A valine on one of the target's helices sits in the middle of this site, with leucines to one side and arginines to the other. The target is a STAS domain-containing protein from Streptomyces, possibly just one domain of it, and the binder is a nanobody.

Target sequence: MLLVTHRSDRAVVIALRGEVDLESVEPLRLALDREARQGGVPVVLDLSAVGFADTAMINVLLRARPGLGDRLRLAAPSALVMRLLRVLSLDEVFTIRAGRAACLDV

Starting nanobody: QVQLVESGGGLVQAGGSLRLSCAASGFTISEWAVGWYRQAPGKQRELVAAINIKDRTDYADFVEGRFTISRGNAKNTVYLQMNSLSVEDTAVYYCATYKIVGGDDLLKYWGQGTQVTVSS

Every structure and outcome here is computed, and none has been measured. Each variant is built on and compared with the reference, meaning the best design so far. At the outset that is the starting nanobody, whose A33, A50 and Y98 surround the valine, target V87.

## Variant 1: R56W/L106G

R56W/L106G is predicted to weaken binding severely. In the reference, R56 in CDR2 forms a salt bridge with target D91, while L106 in CDR3 rests against target T55, N59 and L88 and hydrogen-bonds to N59 through its backbone. Tryptophan removes the charge, glycine removes the packing side chain, and the nanobody can no longer be placed reliably. Either mutation could be responsible.

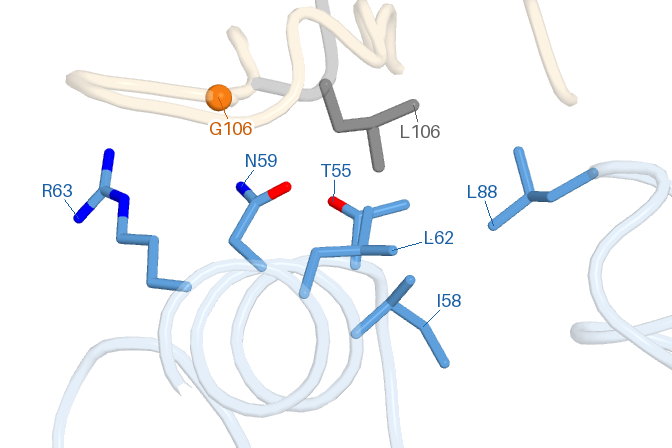
L106G near target T55, I58, N59, L62, R63 and L88, with the old side chain in gray, the new residue in orange and the target in blue. Dashes in these pictures mark polar contacts in a single prediction; a bond that most other predictions lack is treated as absent in the text.

## Variant 2: D58S

D58S comes out behind in the prediction. The CDR2 aspartate pairs with target R86, and serine is both shorter and neutral. The variant has no dependable pose to inspect, but losing that salt bridge is the likely cost.

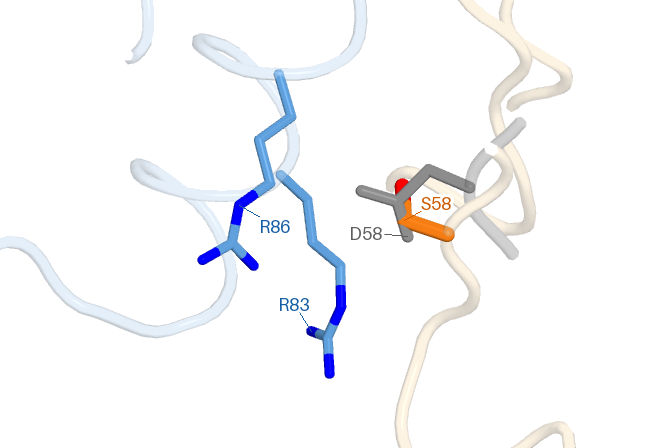
D58S beside target R83 and R86.

## Variant 3: K108F

In CDR3, K108F is predicted to diminish binding. The lysine lies against target T55 and hydrogen-bonds to it. A phenylalanine side chain cannot make that bond, which may be the trouble, though its placement is uncertain.

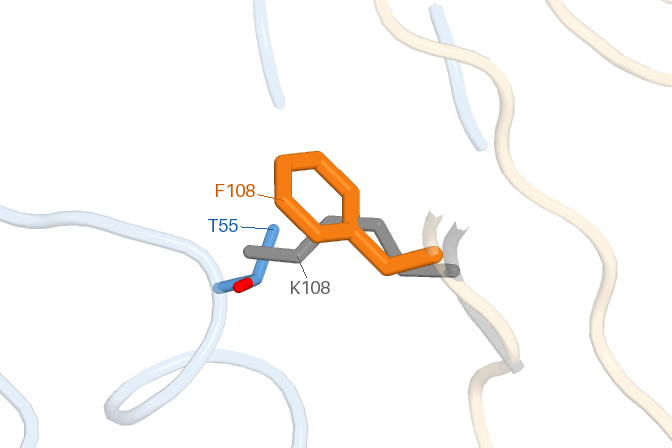
K108F next to target T55.

## Variant 4: N52Y/Y59E

Together, the CDR2 mutations N52Y/Y59E are predicted to destabilize the complex greatly. Binder N52 hydrogen-bonds to target S89, whereas binder Y59 only grazes target R83. A bulky ring may not fit where the small amide sits, but with two changes and no trustworthy pose, the blame cannot be divided.

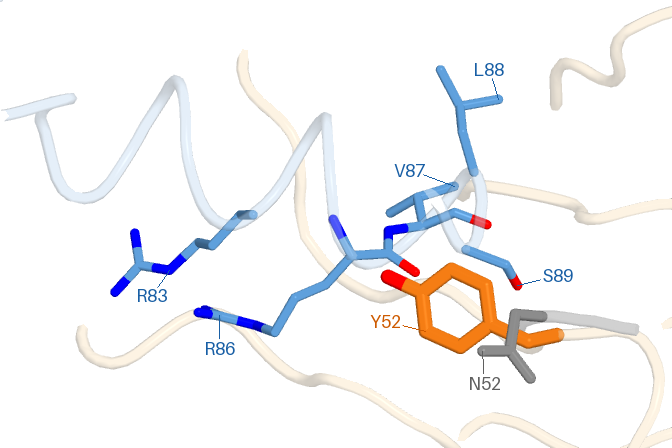
N52Y, laid onto the reference pose, with target R83, R86, V87, L88 and S89.

## Variant 5: D58T

D58T is predicted to be very harmful. Like serine, threonine gives up the salt bridge to target R86 and leaves the binding mode unresolved. Both results suggest that a hydroxyl cannot stand in for the carboxylate, and threonine's branching near the backbone may add a steric penalty.

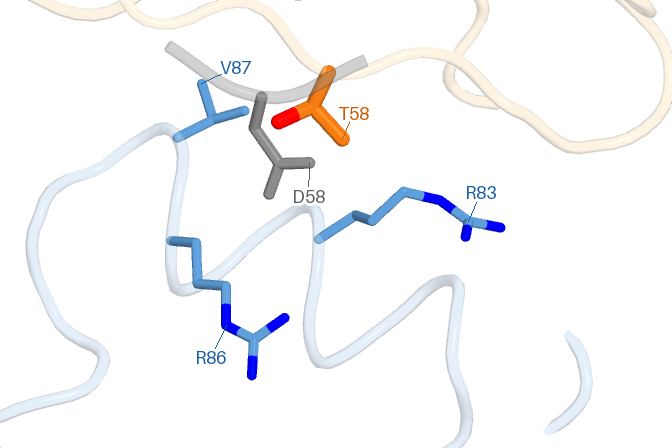
D58T with target R83, R86 and V87.

## Variant 6: Y59W

Y59W is predicted to be harmless, with no gain either. Tryptophan only skims target R83, as tyrosine does, so this side chain seems to lie outside the tightly packed area. The starting nanobody remains the reference.

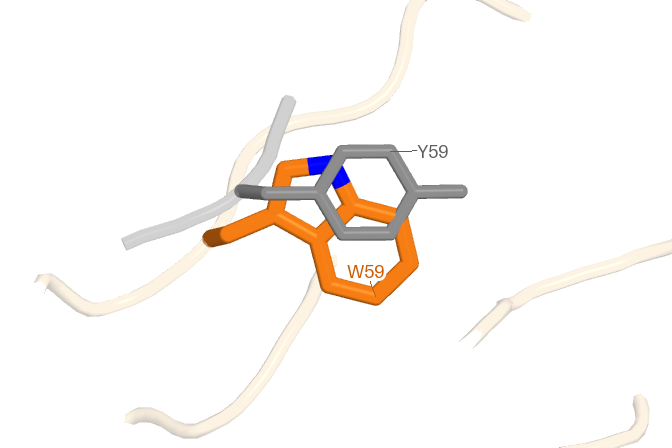
Y59W, with no target residue close enough to be drawn.

## Variant 7: Y98W

Y98W falls far behind in the prediction. This CDR3 tyrosine nestles against target T55, V87 and L88, and with tryptophan no convincing arrangement emerges. The same substitution is tolerated at binder position 59, but here the target closely surrounds the ring and probably leaves too little room for an indole.

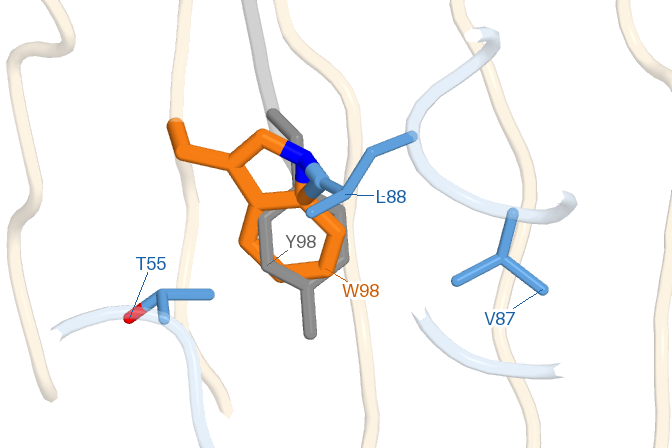
Y98W among target T55, V87 and L88.

## Variant 8: N52E

N52E is predicted to diminish binding sharply. The asparagine that hydrogen-bonds to target S89 becomes a longer, charged residue, and the pose turns unreliable. Taken with the tyrosine tried earlier, this hints at a spot that needs a compact, neutral polar group.

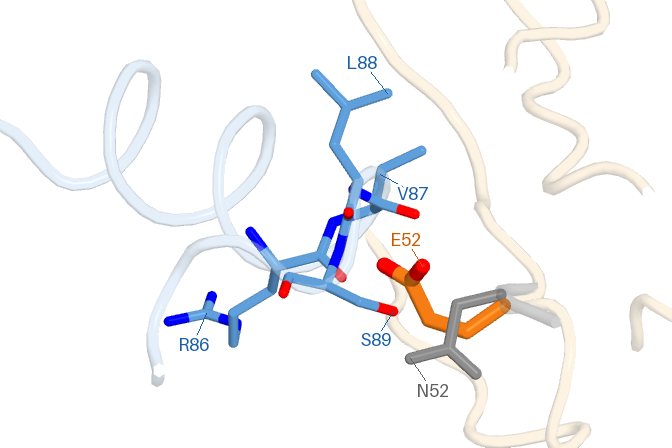
N52E, superimposed on the reference pose, near target R86, V87, L88 and S89.

## Variant 9: A33Y/L106F

The pair A33Y/L106F is predicted to be highly harmful. A33 in CDR1 touches target V87 directly, and binder L106 already fits against target T55, N59 and L88. Aromatic rings could crowd either spot, but the variant has no well-defined pose and the two effects cannot be separated.

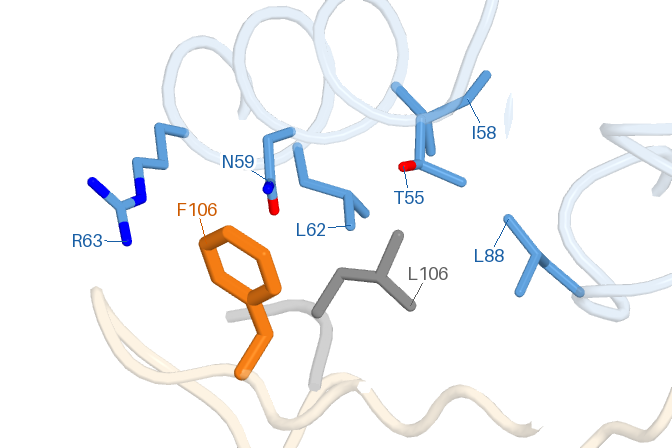
L106F, overlaid on the reference pose, with target T55, I58, N59, L62, R63 and L88.

## Variant 10: Y59F/D105Q

Y59F/D105Q is predicted to strengthen binding. Binder F59 makes a backbone hydrogen bond to target R83, and the nanobody's framework residue L47 now leans on that arginine too. In CDR3, Q105 gives up the aspartate's salt bridge to target R63 and hardly reaches it.

Since neither new contact uses the phenyl ring, a small shift in how the nanobody sits may be involved. Neither mutation can be credited alone, and both go into the new reference.

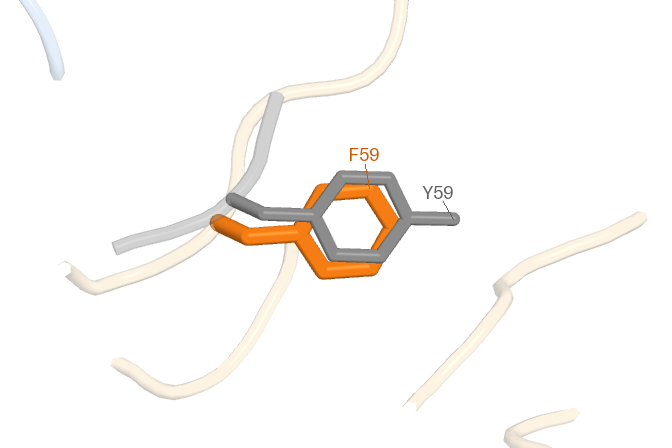
Y59F, with no target residue within drawing range.

## Variant 11: I100M

I100M is predicted to destabilize the complex badly. The CDR3 isoleucine sits against target L62 and L90. Methionine is also hydrophobic, yet gives no reliable pose, which suggests that these leucines need the shape of a compact, branched partner as well as its greasiness.

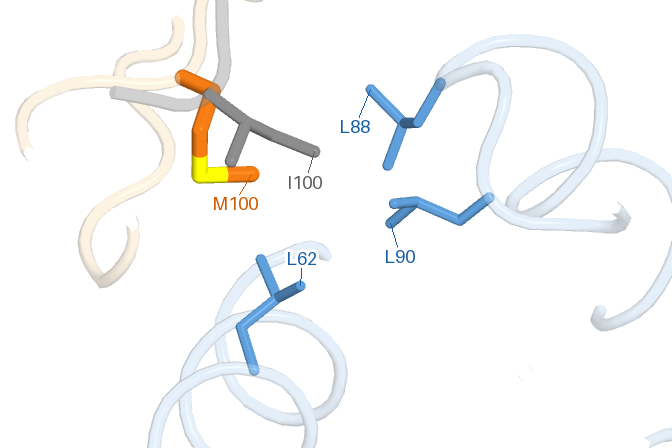
I100M facing target L62, L88 and L90.

## Variant 12: D104W

D104W comes out level with the reference in the prediction. The CDR3 aspartate only brushes target L62 and R63, while tryptophan lies against R63. Elsewhere, binder L47 and F59 lose their packing and hydrogen bond with target R83, and binder L106 comes away from target L88. The gain and losses may cancel, and the mutation is not kept.

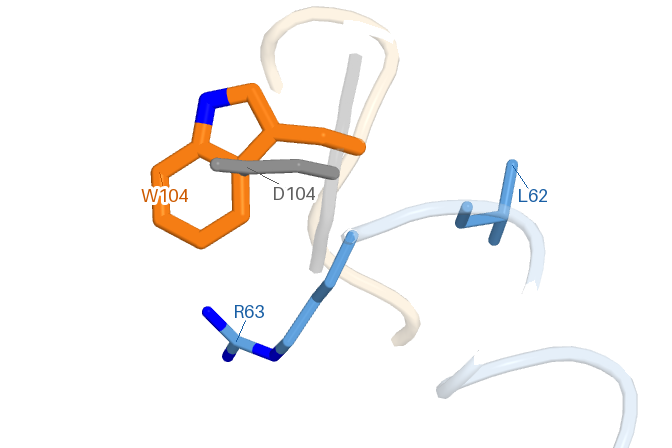
D104W alongside target L62 and R63.

## Variant 13: I100D

I100D is predicted to weaken binding drastically. It offers a carboxylate to target L62 and L90 in place of a hydrocarbon, and the nanobody finds no clear position. Stripping water from a charge is costly when only leucines are there to receive it, which probably adds to the loss of isoleucine's fit.

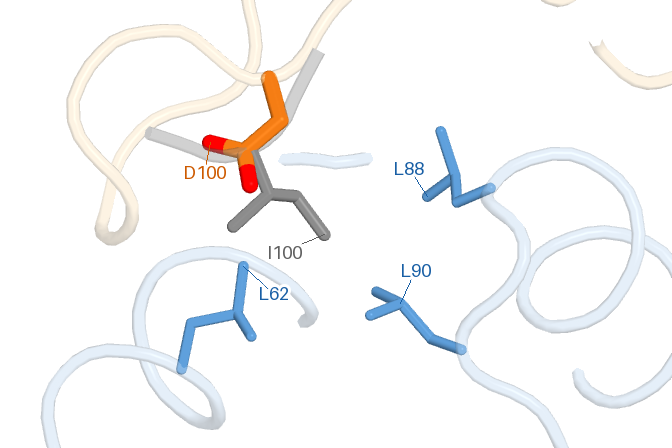
I100D near target L62, L88 and L90.

## Variant 14: A33F

With A33F, the design lands far behind in the prediction. The alanine methyl already reaches target V87, so a phenyl ring presumably holds the surfaces apart, although no firm pose confirms it. This time binder L106 is unchanged, so an aromatic at position 33 is enough for a large predicted loss.

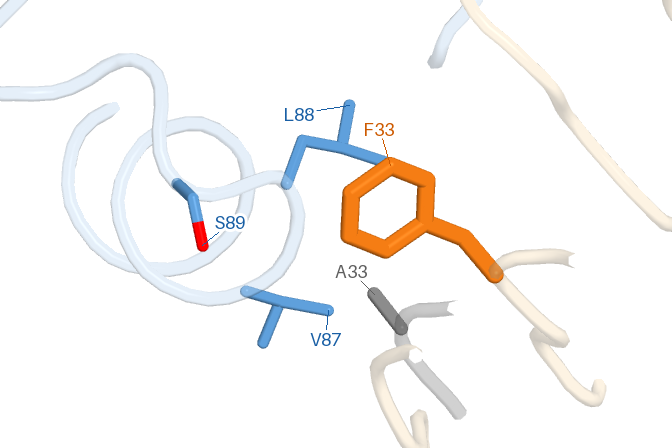
A33F beside target V87, L88 and S89.

## Variant 15: L106I

L106I is predicted to leave binding about the same. In the current reference, the leucine contacts target T55 and L88. Isoleucine keeps both and adds target I58, N59 and L62, including a backbone hydrogen bond to N59. Binder N52 also meets target V87, while binder F59 loses its bond to target R83. Wider contact does not necessarily mean a better design, and leucine stays.

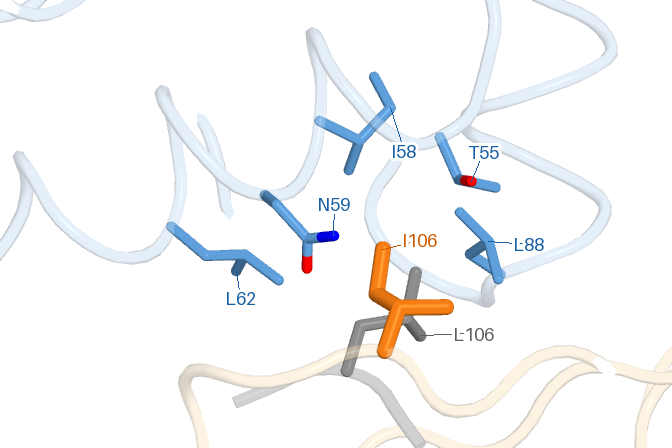
L106I among target T55, I58, N59, L62 and L88.

## Variant 16: D104T

D104T is predicted to boost binding. Where aspartate makes only glancing contact with target L62 and R63, threonine settles against target P66. Its methyl group plausibly suits the nonpolar proline ring, and it makes this contact without the losses elsewhere that accompany tryptophan. T104 joins the reference.

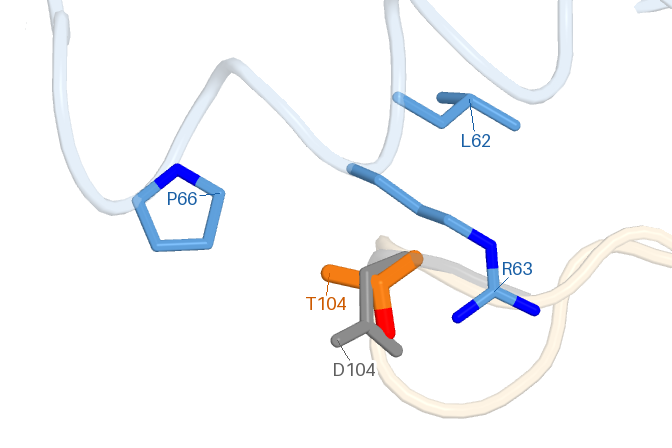
D104T with target L62, R63 and P66.

## Variant 17: D55G

The CDR2 mutation D55G is predicted to be neutral. Neither residue has a lasting contact with the target. Binder R56 stops resting on target R86, and binder D58 loses a salt bridge to target R83, so these secondary contacts appear dispensable. The reference is unchanged.

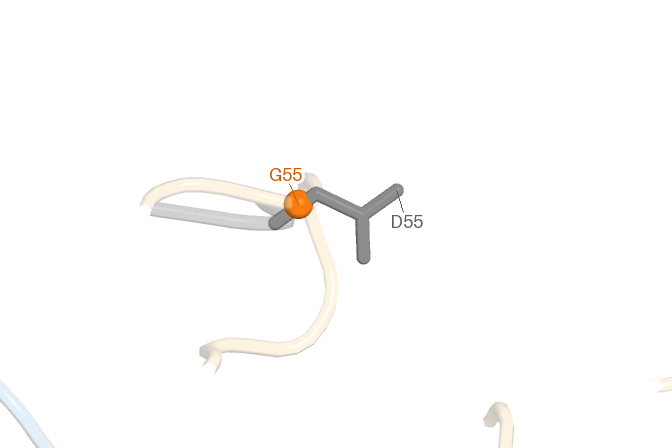
D55G, with no target residue near enough to show.

## Variant 18: W32Y/G103P

W32Y/G103P is predicted to be harmful. Position 32 in CDR1 has no consistent target contact with either ring, and position 103 in CDR3 only grazes target L62 before and after. Salt bridges disappear elsewhere, between binder K54 and target E92 and between binder D58 and target R83. The local contacts do not explain the result, though either mutation might alter a loop's shape.

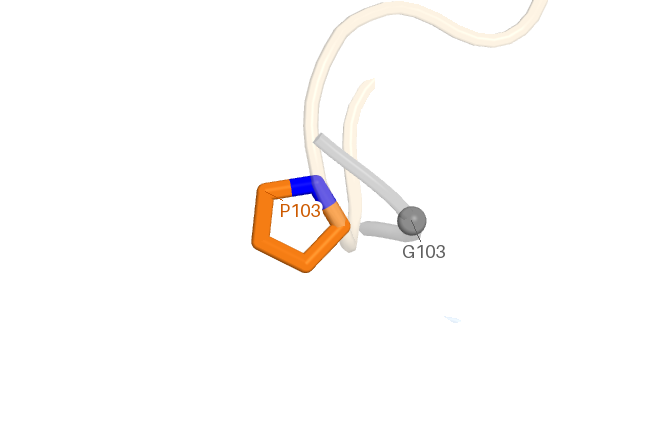
G103P, with no target residue close enough to appear.

## Variant 19: K108E

K108E comes out ahead in the prediction and is carried forward. Glutamate keeps the hydrogen bond to target T55 and adds packing against it, which the lysine lacks in the current reference. The nanobody's framework Q44 gains a hydrogen bond to target E19, while binder R56 loses its packing against target R86. With lysine and glutamate both accepted and phenylalanine disfavored, hydrogen bonding seems to matter here more than a positive charge.

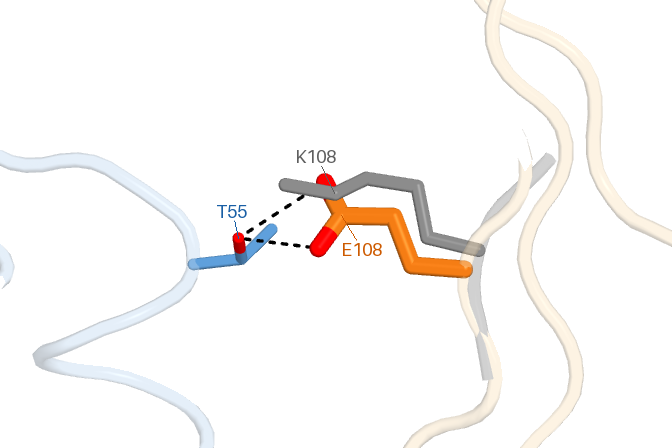
K108E next to target T55.

## The resulting design and what the target wants

The best design overall is Y59F/D104T/D105Q/K108E. It comes out far ahead of the starting nanobody in the prediction, with moderate confidence in the modelled interface.

Final nanobody: QVQLVESGGGLVQAGGSLRLSCAASGFTISEWAVGWYRQAPGKQRELVAAINIKDRTDFADFVEGRFTISRGNAKNTVYLQMNSLSVEDTAVYYCATYKIVGGTQLLEYWGQGTQVTVSS

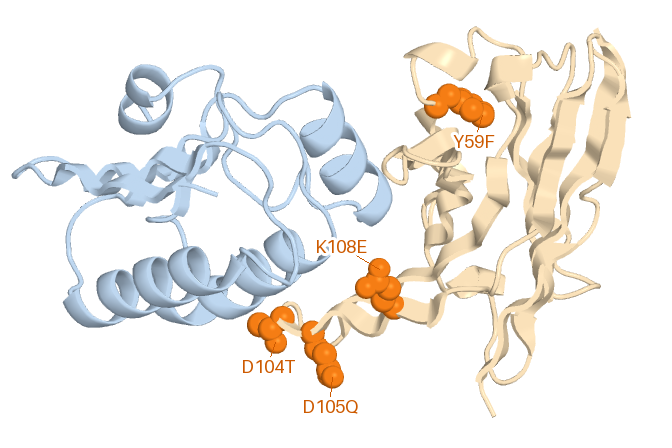
The whole final complex, with the target in pale blue, the binder in pale orange and the side chains that differ from the start as orange spheres.

The predictions favor a closely fitted hydrophobic center. Binder A33 and A50 present small side chains to target V87, binder Y98 covers target T55 and L88, and binder I100 meets target L62 and L90. Either leucine or isoleucine suits binder position 106, beside target T55 and N59.

Around that center, they favor matched polar partners: binder N52 for target S89, a positive R56 for target D91 and E92, and acidic D58 and D61 for target R86 and R83, respectively. Toward the edges, they prefer threonine at binder position 104 against target P66 and glutamate at 108 against target T55. Binder F59 and Q105 are supported only as a pair, and the roles of binder Q44, A50, R56 and D61 rest mainly on modelled contacts, since none is mutated alone.

On the binder, the predictions argue against an aromatic at 33, a larger ring at 98, methionine or aspartate at 100, glutamate at 52, phenylalanine at 108 and loss of the carboxylate at 58. They favor preserving the size and shape of the central side chains and making adjustments around the rim.